# Mutating a nanobody against a bacterial OB-fold protein

The target is an OB-fold domain-containing protein from Sutterella sp. AM11-39, possibly just one domain of it: MSNLKSMTLAAAALGILAAAPIQAQFVSDKPAVAVTTVAELLKNGKQDQEASLEGFIVEQVKRKKYVFADETGRIIAEIPDKVFQGQRVDPKTKIRIEGELELEYAEKETIDVYRLTVLPAAP

The starting binder is a nanobody, numbered sequentially along its chain: QVQLQESGGGLEQAGDSLRLSCAASGLTSSNDVIGWFRQAPGKEREFVAYIYRNVPLTYYTNSVKGRFTISRDNAKNTVYLQMNSLKPEDTAVYYCARLKRFSGTLDEKSYSYWGQGTQVTVSS

Here is the predicted structure of the unmutated complex.
């Protein structure tokens, strides 16, 4: 008795593979944002300003909310789990975060992070 | 109760070195920044340096950068301030304190649990 399940599965697999994700990619020519400091960002930053910061996660204070620090100060970073991309980050891991500044009248200023890069340890 | 105690002050000559210690007692696991401040006679207390407990971050005011080094021994709950190339302008009472949780790191009003201070006197 020949088995038709094999042909059906092969056709379904080819159909799934034909759905290439190329059409889903958004291409942006947004220029790289120069690295700044937490203090500079808090002093002169504007609502929704894109910023690049280098430093460390000191602790987690809420779900998806972390204290991020550099030499100049501390800011709350909102970092979605997917932005970590499975990278292991502990307090000794130097990272670059890229995100948008969120200014709050009644709450701490926040950077809403969309990219996290682990950096080499400084000497 | 968290308590901080400075020690190691003394009389030095310009160009000499001195190491201050900030010993902590009653610390909880949440202590993550210790700062050094100094107050010269007739002046306001000013920031000198700080160090984080858990991350490799330090910071120095411009007048001591390159001359002073802050470090810590977490096993002993002690922070050190190594002061090299001392100048008469470094004459002050030196204090250590613990940073409050979400506060700016350079402002003395952001710090608590101040020690009683240790005198450093540098003669020319």
């Amino acid at each position: 008795m020949s088995n038709l399940k094999s042909m059906t599965l092969a056709a379904a697999a080819l159909g799934i593979l034909a759905a290439a994700p190329i059409q889903a990619q958004f291409v942006s020519d947004k220029p790289a944002v120069a690295v700044t400091t937490v203090a500079e960002l808090l002093k002169n930053g504007k609502q929704d300003q894109e910023a690049s910061l280098e430093g460390f996660i000191v602790e987690q204070v809420k779900r998806k909310k972390y204290v991020f620090a550099d030499e100049t100060g501390r800011i709350i970073a909102e970092i979605p789990d997917k932005v970590f991309q499975g990278q292991r980050v502990d307090p000794k891991t130097k990272i670059r975060i890229e995100g948008e500044l969120e200014l709050e009248y009644a709450e701490k200023e926040t950077i809403d992070v969309y990219r996290l890069t682990v950096l080499p340890a400084a000497p | 109760q968290v308590q901080l105690q400075e020690s190691g002050g003394g009389l030095e000559q310009a160009g000499d070195s001195l190491r201050l210690s900030c010993a902590a007692s009653g610390l909880t696991s949440s202590n993550d920044v210790i700062g050094w401040f100094r107050q010269a006679p007739g002046k306001e207390r000013e920031f000198v340096a700080y160090i984080y407990r858990n991350v490799p971050l330090t910071y120095y005011t411009n007048s001591v950068k390159g001359r002073f080094t802050i470090s810590r021994d977490n096993a002993k709950n002690t922070v050190y301030l190594q002061m090299n190339s001392l100048k008469p302008e470094d004459t002050a009472v030196y204090y250590c304190a613990r940073l409050k949780r979400f506060s700016g790191t350079l402002d003395e009003k952001s710090y608590s649990y101040w020690g009683q201070g240790t005198q450093v006197t540098v003669s020319s």

All structures and binding outcomes here are computer predictions; none has been measured.

## L99→D

Binder L99, in CDR3, rests against target R74. Does L99→D make a weaker binder?

Result: Not weaker, just equivalent in the prediction, so the starting design remains the parent. Aspartate forms a salt bridge with R74, but the cost of shedding water from both charges may cancel the gain.

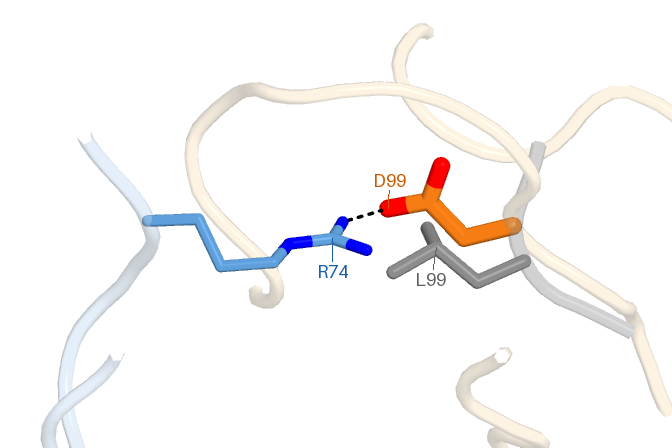
L99→D beside target R74, with the old side chain gray, the new one orange and target residues blue. Only one of the repeated predictions is pictured each time, with dashes for its possible hydrogen bonds; the text counts only contacts that most of the models share.

## R101→Y

Binder R101, in CDR3, forms a salt bridge with target E59. Does R101→Y give better affinity than the parent has?

Result: Yes, better predicted affinity, and this variant becomes the parent. Tyrosine gives up the bridge and only grazes target R74. Binder F102, however, gains contact with target R74, I75 and K108, while losing its backbone hydrogen bond to K108. The benefit probably comes from this neighbor's resettling.

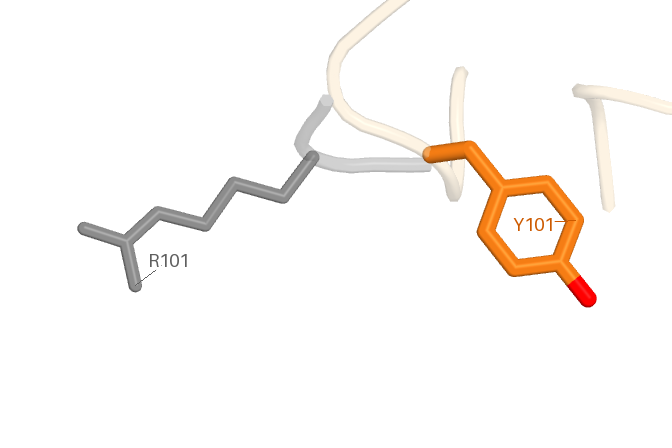
R101→Y, with the old binder laid onto the new pose.

## Y101→S

Binder Y101 makes only glancing contact with target R74. Does Y101→S undermine what the parent does well?

Result: No, it builds on it in the model, and serine is carried forward. The backbone at 101 now hydrogen-bonds to R74, perhaps because a small side chain lets the loop approach more closely.

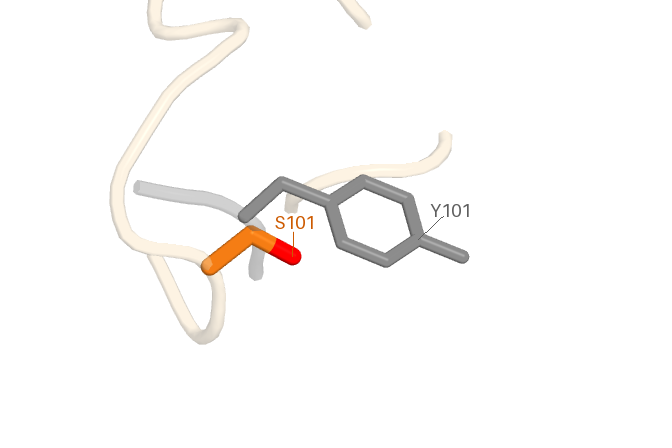
A close-up of Y101→S.

## P56→G

Binder P56, in CDR2, lies against target F56. Would P56→G weaken binding?

Result: Yes, predicted binding is weaker, so proline stays. Glycine makes no lasting contact, and binder N31, V55 and L57 each lose a contact, despite new hydrogen bonds from binder N54 and T105. Proline likely supplies both a nonpolar surface and stiffness for the loop.

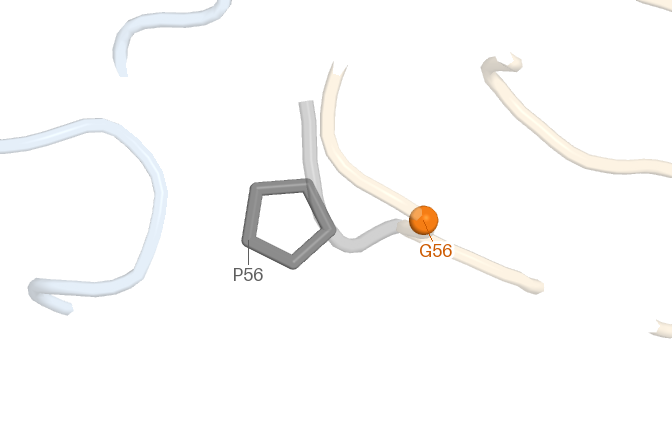
P56→G, with the old binder laid onto the new pose.

## L57→R

Binder L57, in CDR2, nestles among target F56, A69, D70 and E71. Does L57→R improve affinity?

Result: No, predicted affinity is far poorer, and the parent stands. The model cannot place this variant reliably. Although acidic residues are nearby, the spot probably needs a compact nonpolar group to cover F56 and A69.

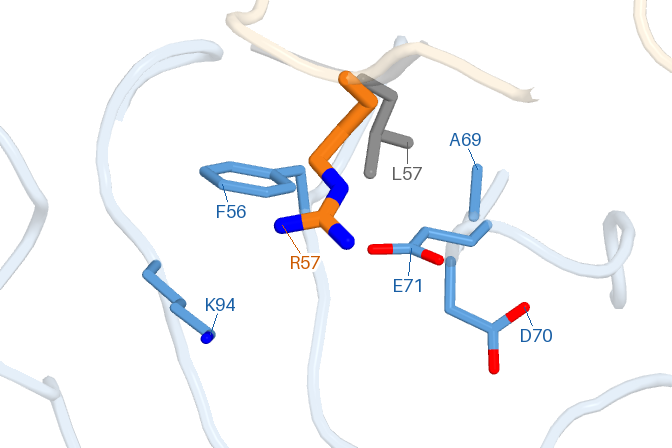
L57→R, laid onto the parent's pose, with target F56, A69, D70, E71 and K94.

## N31→S

Binder N31, in CDR1, touches target V58 and E59 and hydrogen-bonds to E59. Does N31→S undercut the parent?

Result: No, it is predicted to improve on it, and becomes the new parent. Serine leaves V58 but keeps the contact and bond with E59. Binder N54 now hydrogen-bonds to the backbone of target V58 and touches target P91, suggesting that the shorter side chain makes room for CDR2.

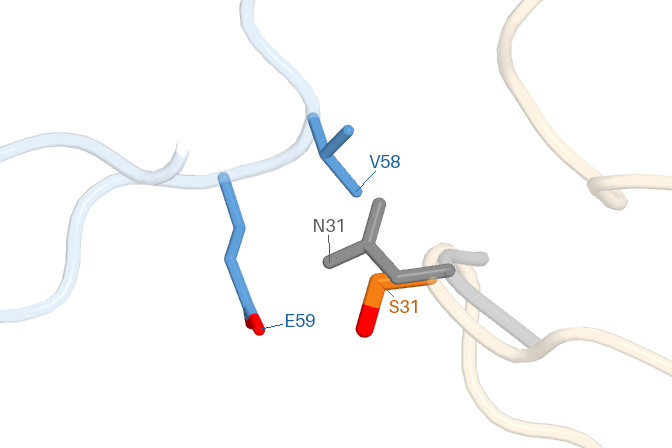
N31→S beside target V58 and E59.

## F102→L

Binder F102, in CDR3, sits against target V67, R74, I75, I76 and K108, and its backbone hydrogen-bonds to R74. Is the F102→L variant a weaker binder?

Result: Yes, weaker by prediction, so phenylalanine stays. Leucine touches only R74 and loses the hydrogen bond. It is hydrophobic too, but apparently too small to span this patch.

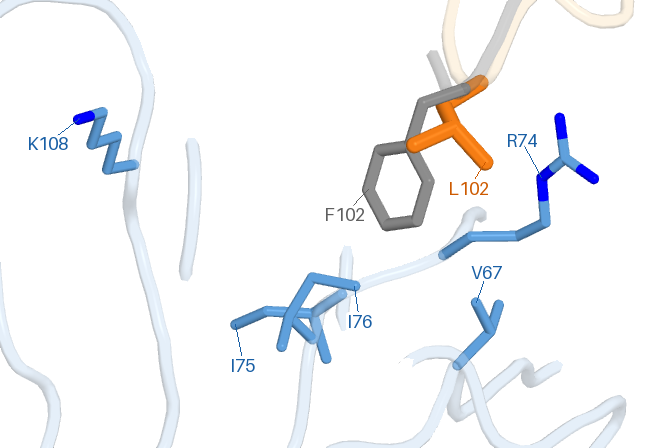
F102→L with target V67, R74, I75, I76 and K108.

## Y50→G

Binder Y50, in CDR2, hydrogen-bonds to the backbone of target E71. Does Y50→G bring better affinity?

Result: No, computed affinity is poorer, and tyrosine is retained. Glycine has no stable contact. Binder Y59 and L99 gain interactions, but F102 loses its bond to target R74 and its contact with target K108. Removing the ring may unsettle the loops around it.

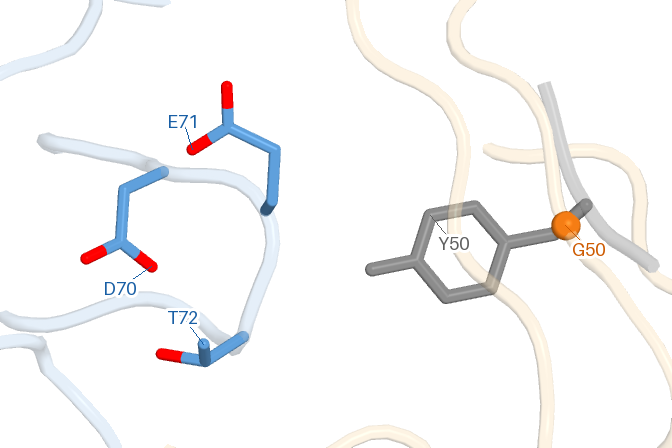
Y50→G near target D70, E71 and T72.

## N54→I

Binder N54, in CDR2, hydrogen-bonds to the backbone of target V58 and touches target P91. Does N54→I undermine the parent?

Result: Yes, the model says it does, so the mutation is dropped. Isoleucine still touches P91, but its side chain cannot hydrogen-bond. Binder S31 also loses its bond to target E59, and binder Y52 leaves V58. New contacts from binder S30, S31 and P56 seem not to compensate.

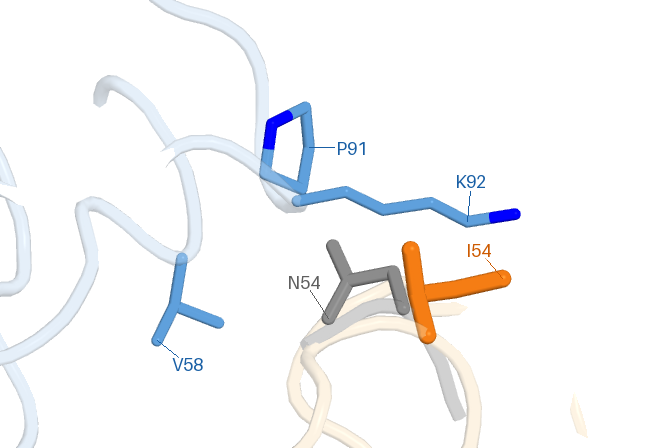
N54→I with target V58, P91 and K92.

## N54→S

Binder N54 still holds the backbone of target V58 and meets P91. Does N54→S, a smaller polar choice, weaken binding?

Result: Yes, modelled binding is weaker, and asparagine remains. Serine merely brushes target V58, P91 and K92, and binder S31 lets go of target E59. The hydroxyl probably falls short of the backbone that the amide reaches.

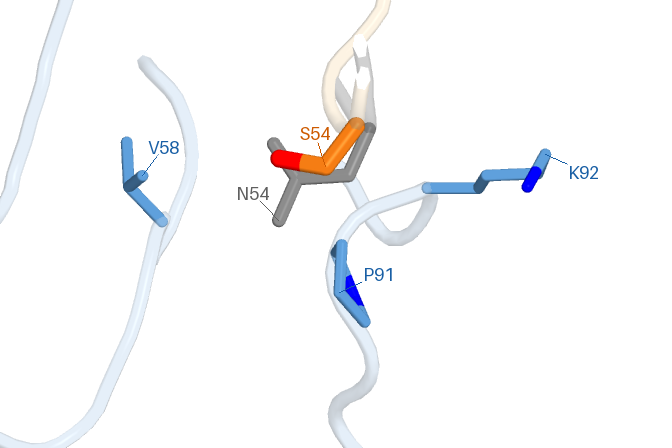
N54→S with target V58, P91 and K92.

## L99→W

In the current parent, binder L99 only skims target R74. Does L99→W raise affinity?

Result: No, predicted affinity falls, so leucine stays. Tryptophan leans on R74, and binder S31, G104 and T105 gain interactions, but binder F102 loses its packing against target R74 and I75. The added bulk may displace a more valuable neighbor.

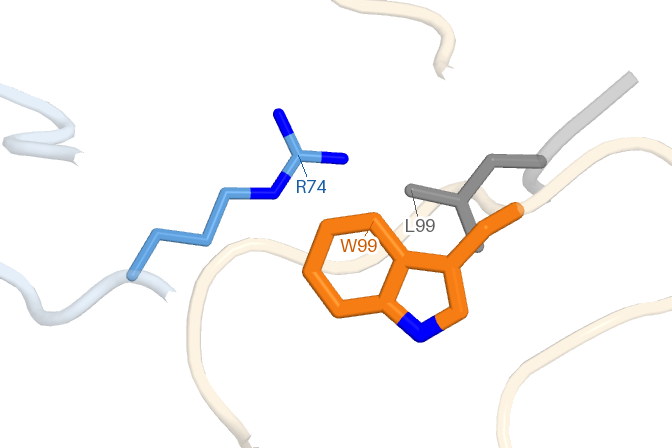
L99→W beside target R74.

## F102→W

Binder F102 covers target V67, R74, I75, I76 and K108, with a backbone bond to R74. Does F102→W erode the parent's advantage?

Result: Yes, in the prediction it does, and phenylalanine is kept. Tryptophan preserves the bond and the contacts with V67, I76 and K108, but trades packing against R74 and I75 for target V61. With leucine also poorer, the site appears to select for shape as well as hydrophobicity.

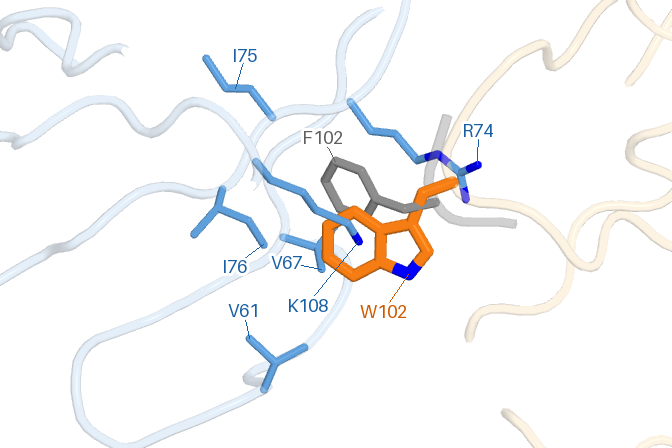
F102→W with target V61, V67, R74, I75, I76 and K108.

## S101→E

The backbone of binder S101 hydrogen-bonds to target R74. Would S101→E make a weaker binder?

Result: Yes, it is expected to be weaker, so serine stays. Despite its opposite charge, glutamate only grazes R74, and the bond disappears. Binder L99 gains contact with R74, while F102 shifts from target I75 and K108 toward V61. Like arginine and tyrosine, glutamate may be too large for the loop to settle well.

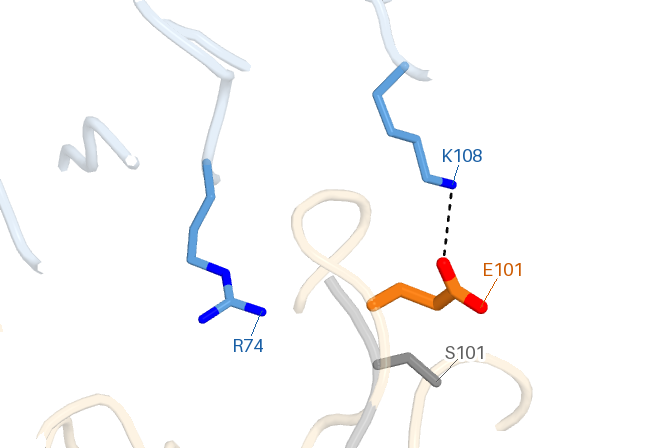
S101→E near target R74 and K108.

## V55→E

Binder V55, in CDR2, fits against target F56, V58 and P91. Does V55→E offer better affinity?

Result: No, computed affinity is far poorer, and valine remains. No trustworthy bound arrangement emerges. Burying a carboxylate among these nonpolar side chains would likely be very costly.

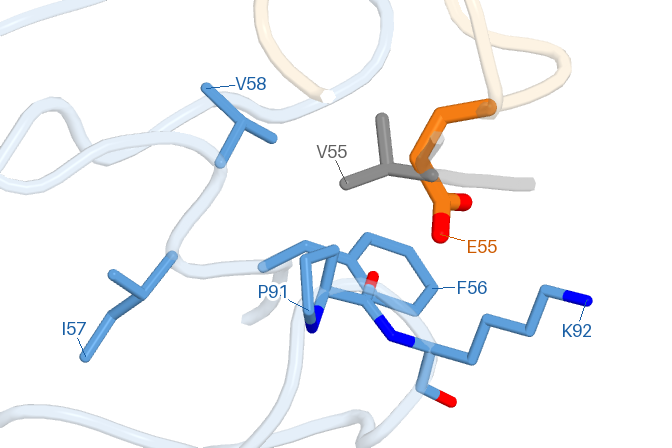
V55→E, laid onto the parent's pose, with target F56, I57, V58, P91 and K92.

## N54→K

Binder N54 bonds to the backbone of target V58 alongside P91. Does N54→K set the parent back?

Result: Yes, it is a predicted setback, so the parent is unchanged. Lysine makes only faint contact with target P91 and K92, whose like charge may repel it. Isoleucine, serine and lysine all lose the V58 bond, which points to that bond as asparagine's main contribution.

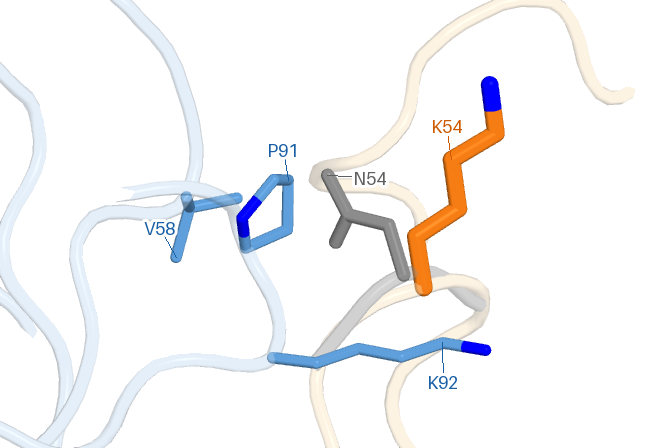
N54→K with target V58, P91 and K92.

## Y59→K

Binder Y59, just past the tip of CDR2, now only brushes target E71. Does Y59→K weaken binding?

Result: Not weaker, just about equivalent in the model, and tyrosine stays. Lysine also skims E71 without forming a salt bridge, so this position probably contributes little.

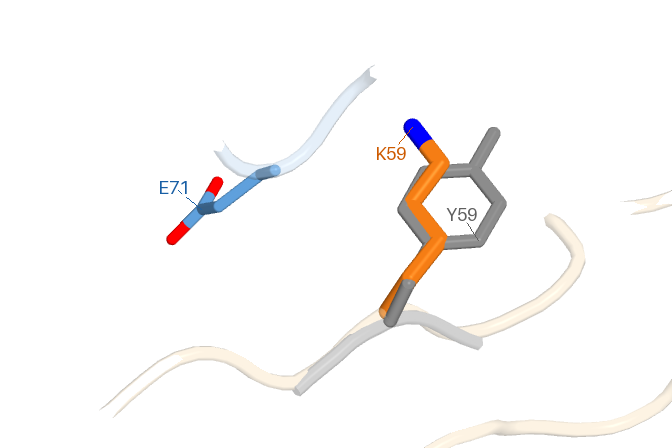
Y59→K beside target E71.

## Y50→F

Binder Y50 hydrogen-bonds to the backbone of target E71. Does Y50→F give better affinity than the parent has?

Result: No, predicted affinity is about equal, and the parent is kept. Without the hydroxyl, phenylalanine loses the bond and hardly meets E71. Since glycine fared worse, the ring seems to matter more than the hydrogen bond.

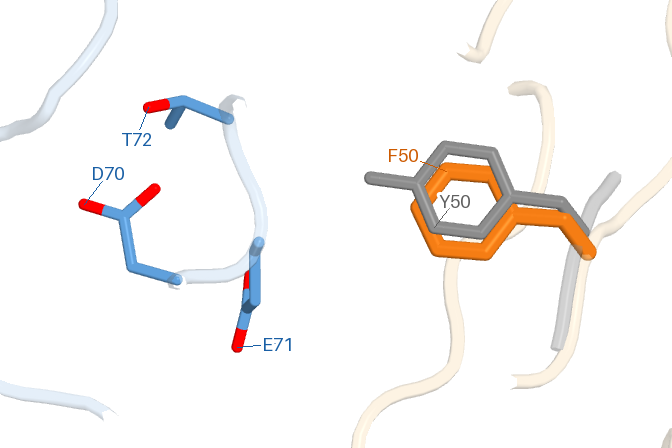
Y50→F near target D70, E71 and T72.

## What this target wants from a binder

The best design carries N31→S/R101→S and is predicted to bind far better than the start, with a confidently modelled interface: QVQLQESGGGLEQAGDSLRLSCAASGLTSSSDVIGWFRQAPGKEREFVAYIYRNVPLTYYTNSVKGRFTISRDNAKNTVYLQMNSLKPEDTAVYYCARLKSFSGTLDEKSYSYWGQGTQVTVSS

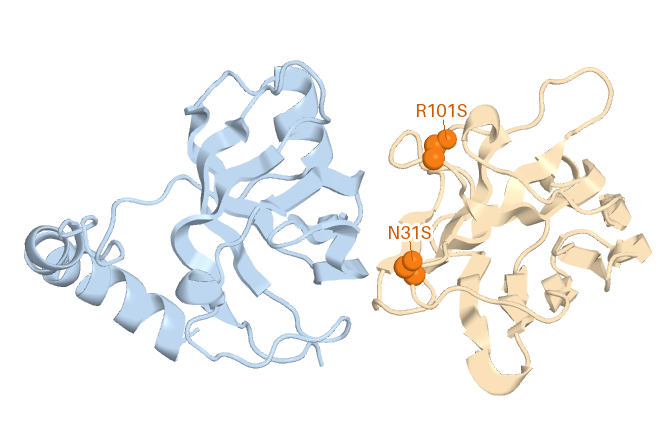
The final complex, with the target pale blue, the binder pale orange and side chains that differ from the start as orange spheres.

The predictions favor nonpolar side chains at binder V55, P56 and L57, gathered around target F56 and its neighbors V58, A69 and P91. Binder Y52 also lies against target V58, A69 and R74, though it was never varied. At binder 102, phenylalanine suits the patch around target V67, I75 and I76 better than leucine or tryptophan, and at binder 50 either tyrosine or phenylalanine serves.

Among polar contacts, the predictions favor asparagine at binder 54 for the target V58 backbone, serine at 31 for target E59, and serine at 101, where the binder's backbone meets target R74.

They argue most strongly against charges at binder 55 or 57, and also against glycine at 50 or 56 and bulk at 99 or 101 that could disturb F102. Placing an opposite charge near target R74 or E71 brings no predicted gain in any variant tried.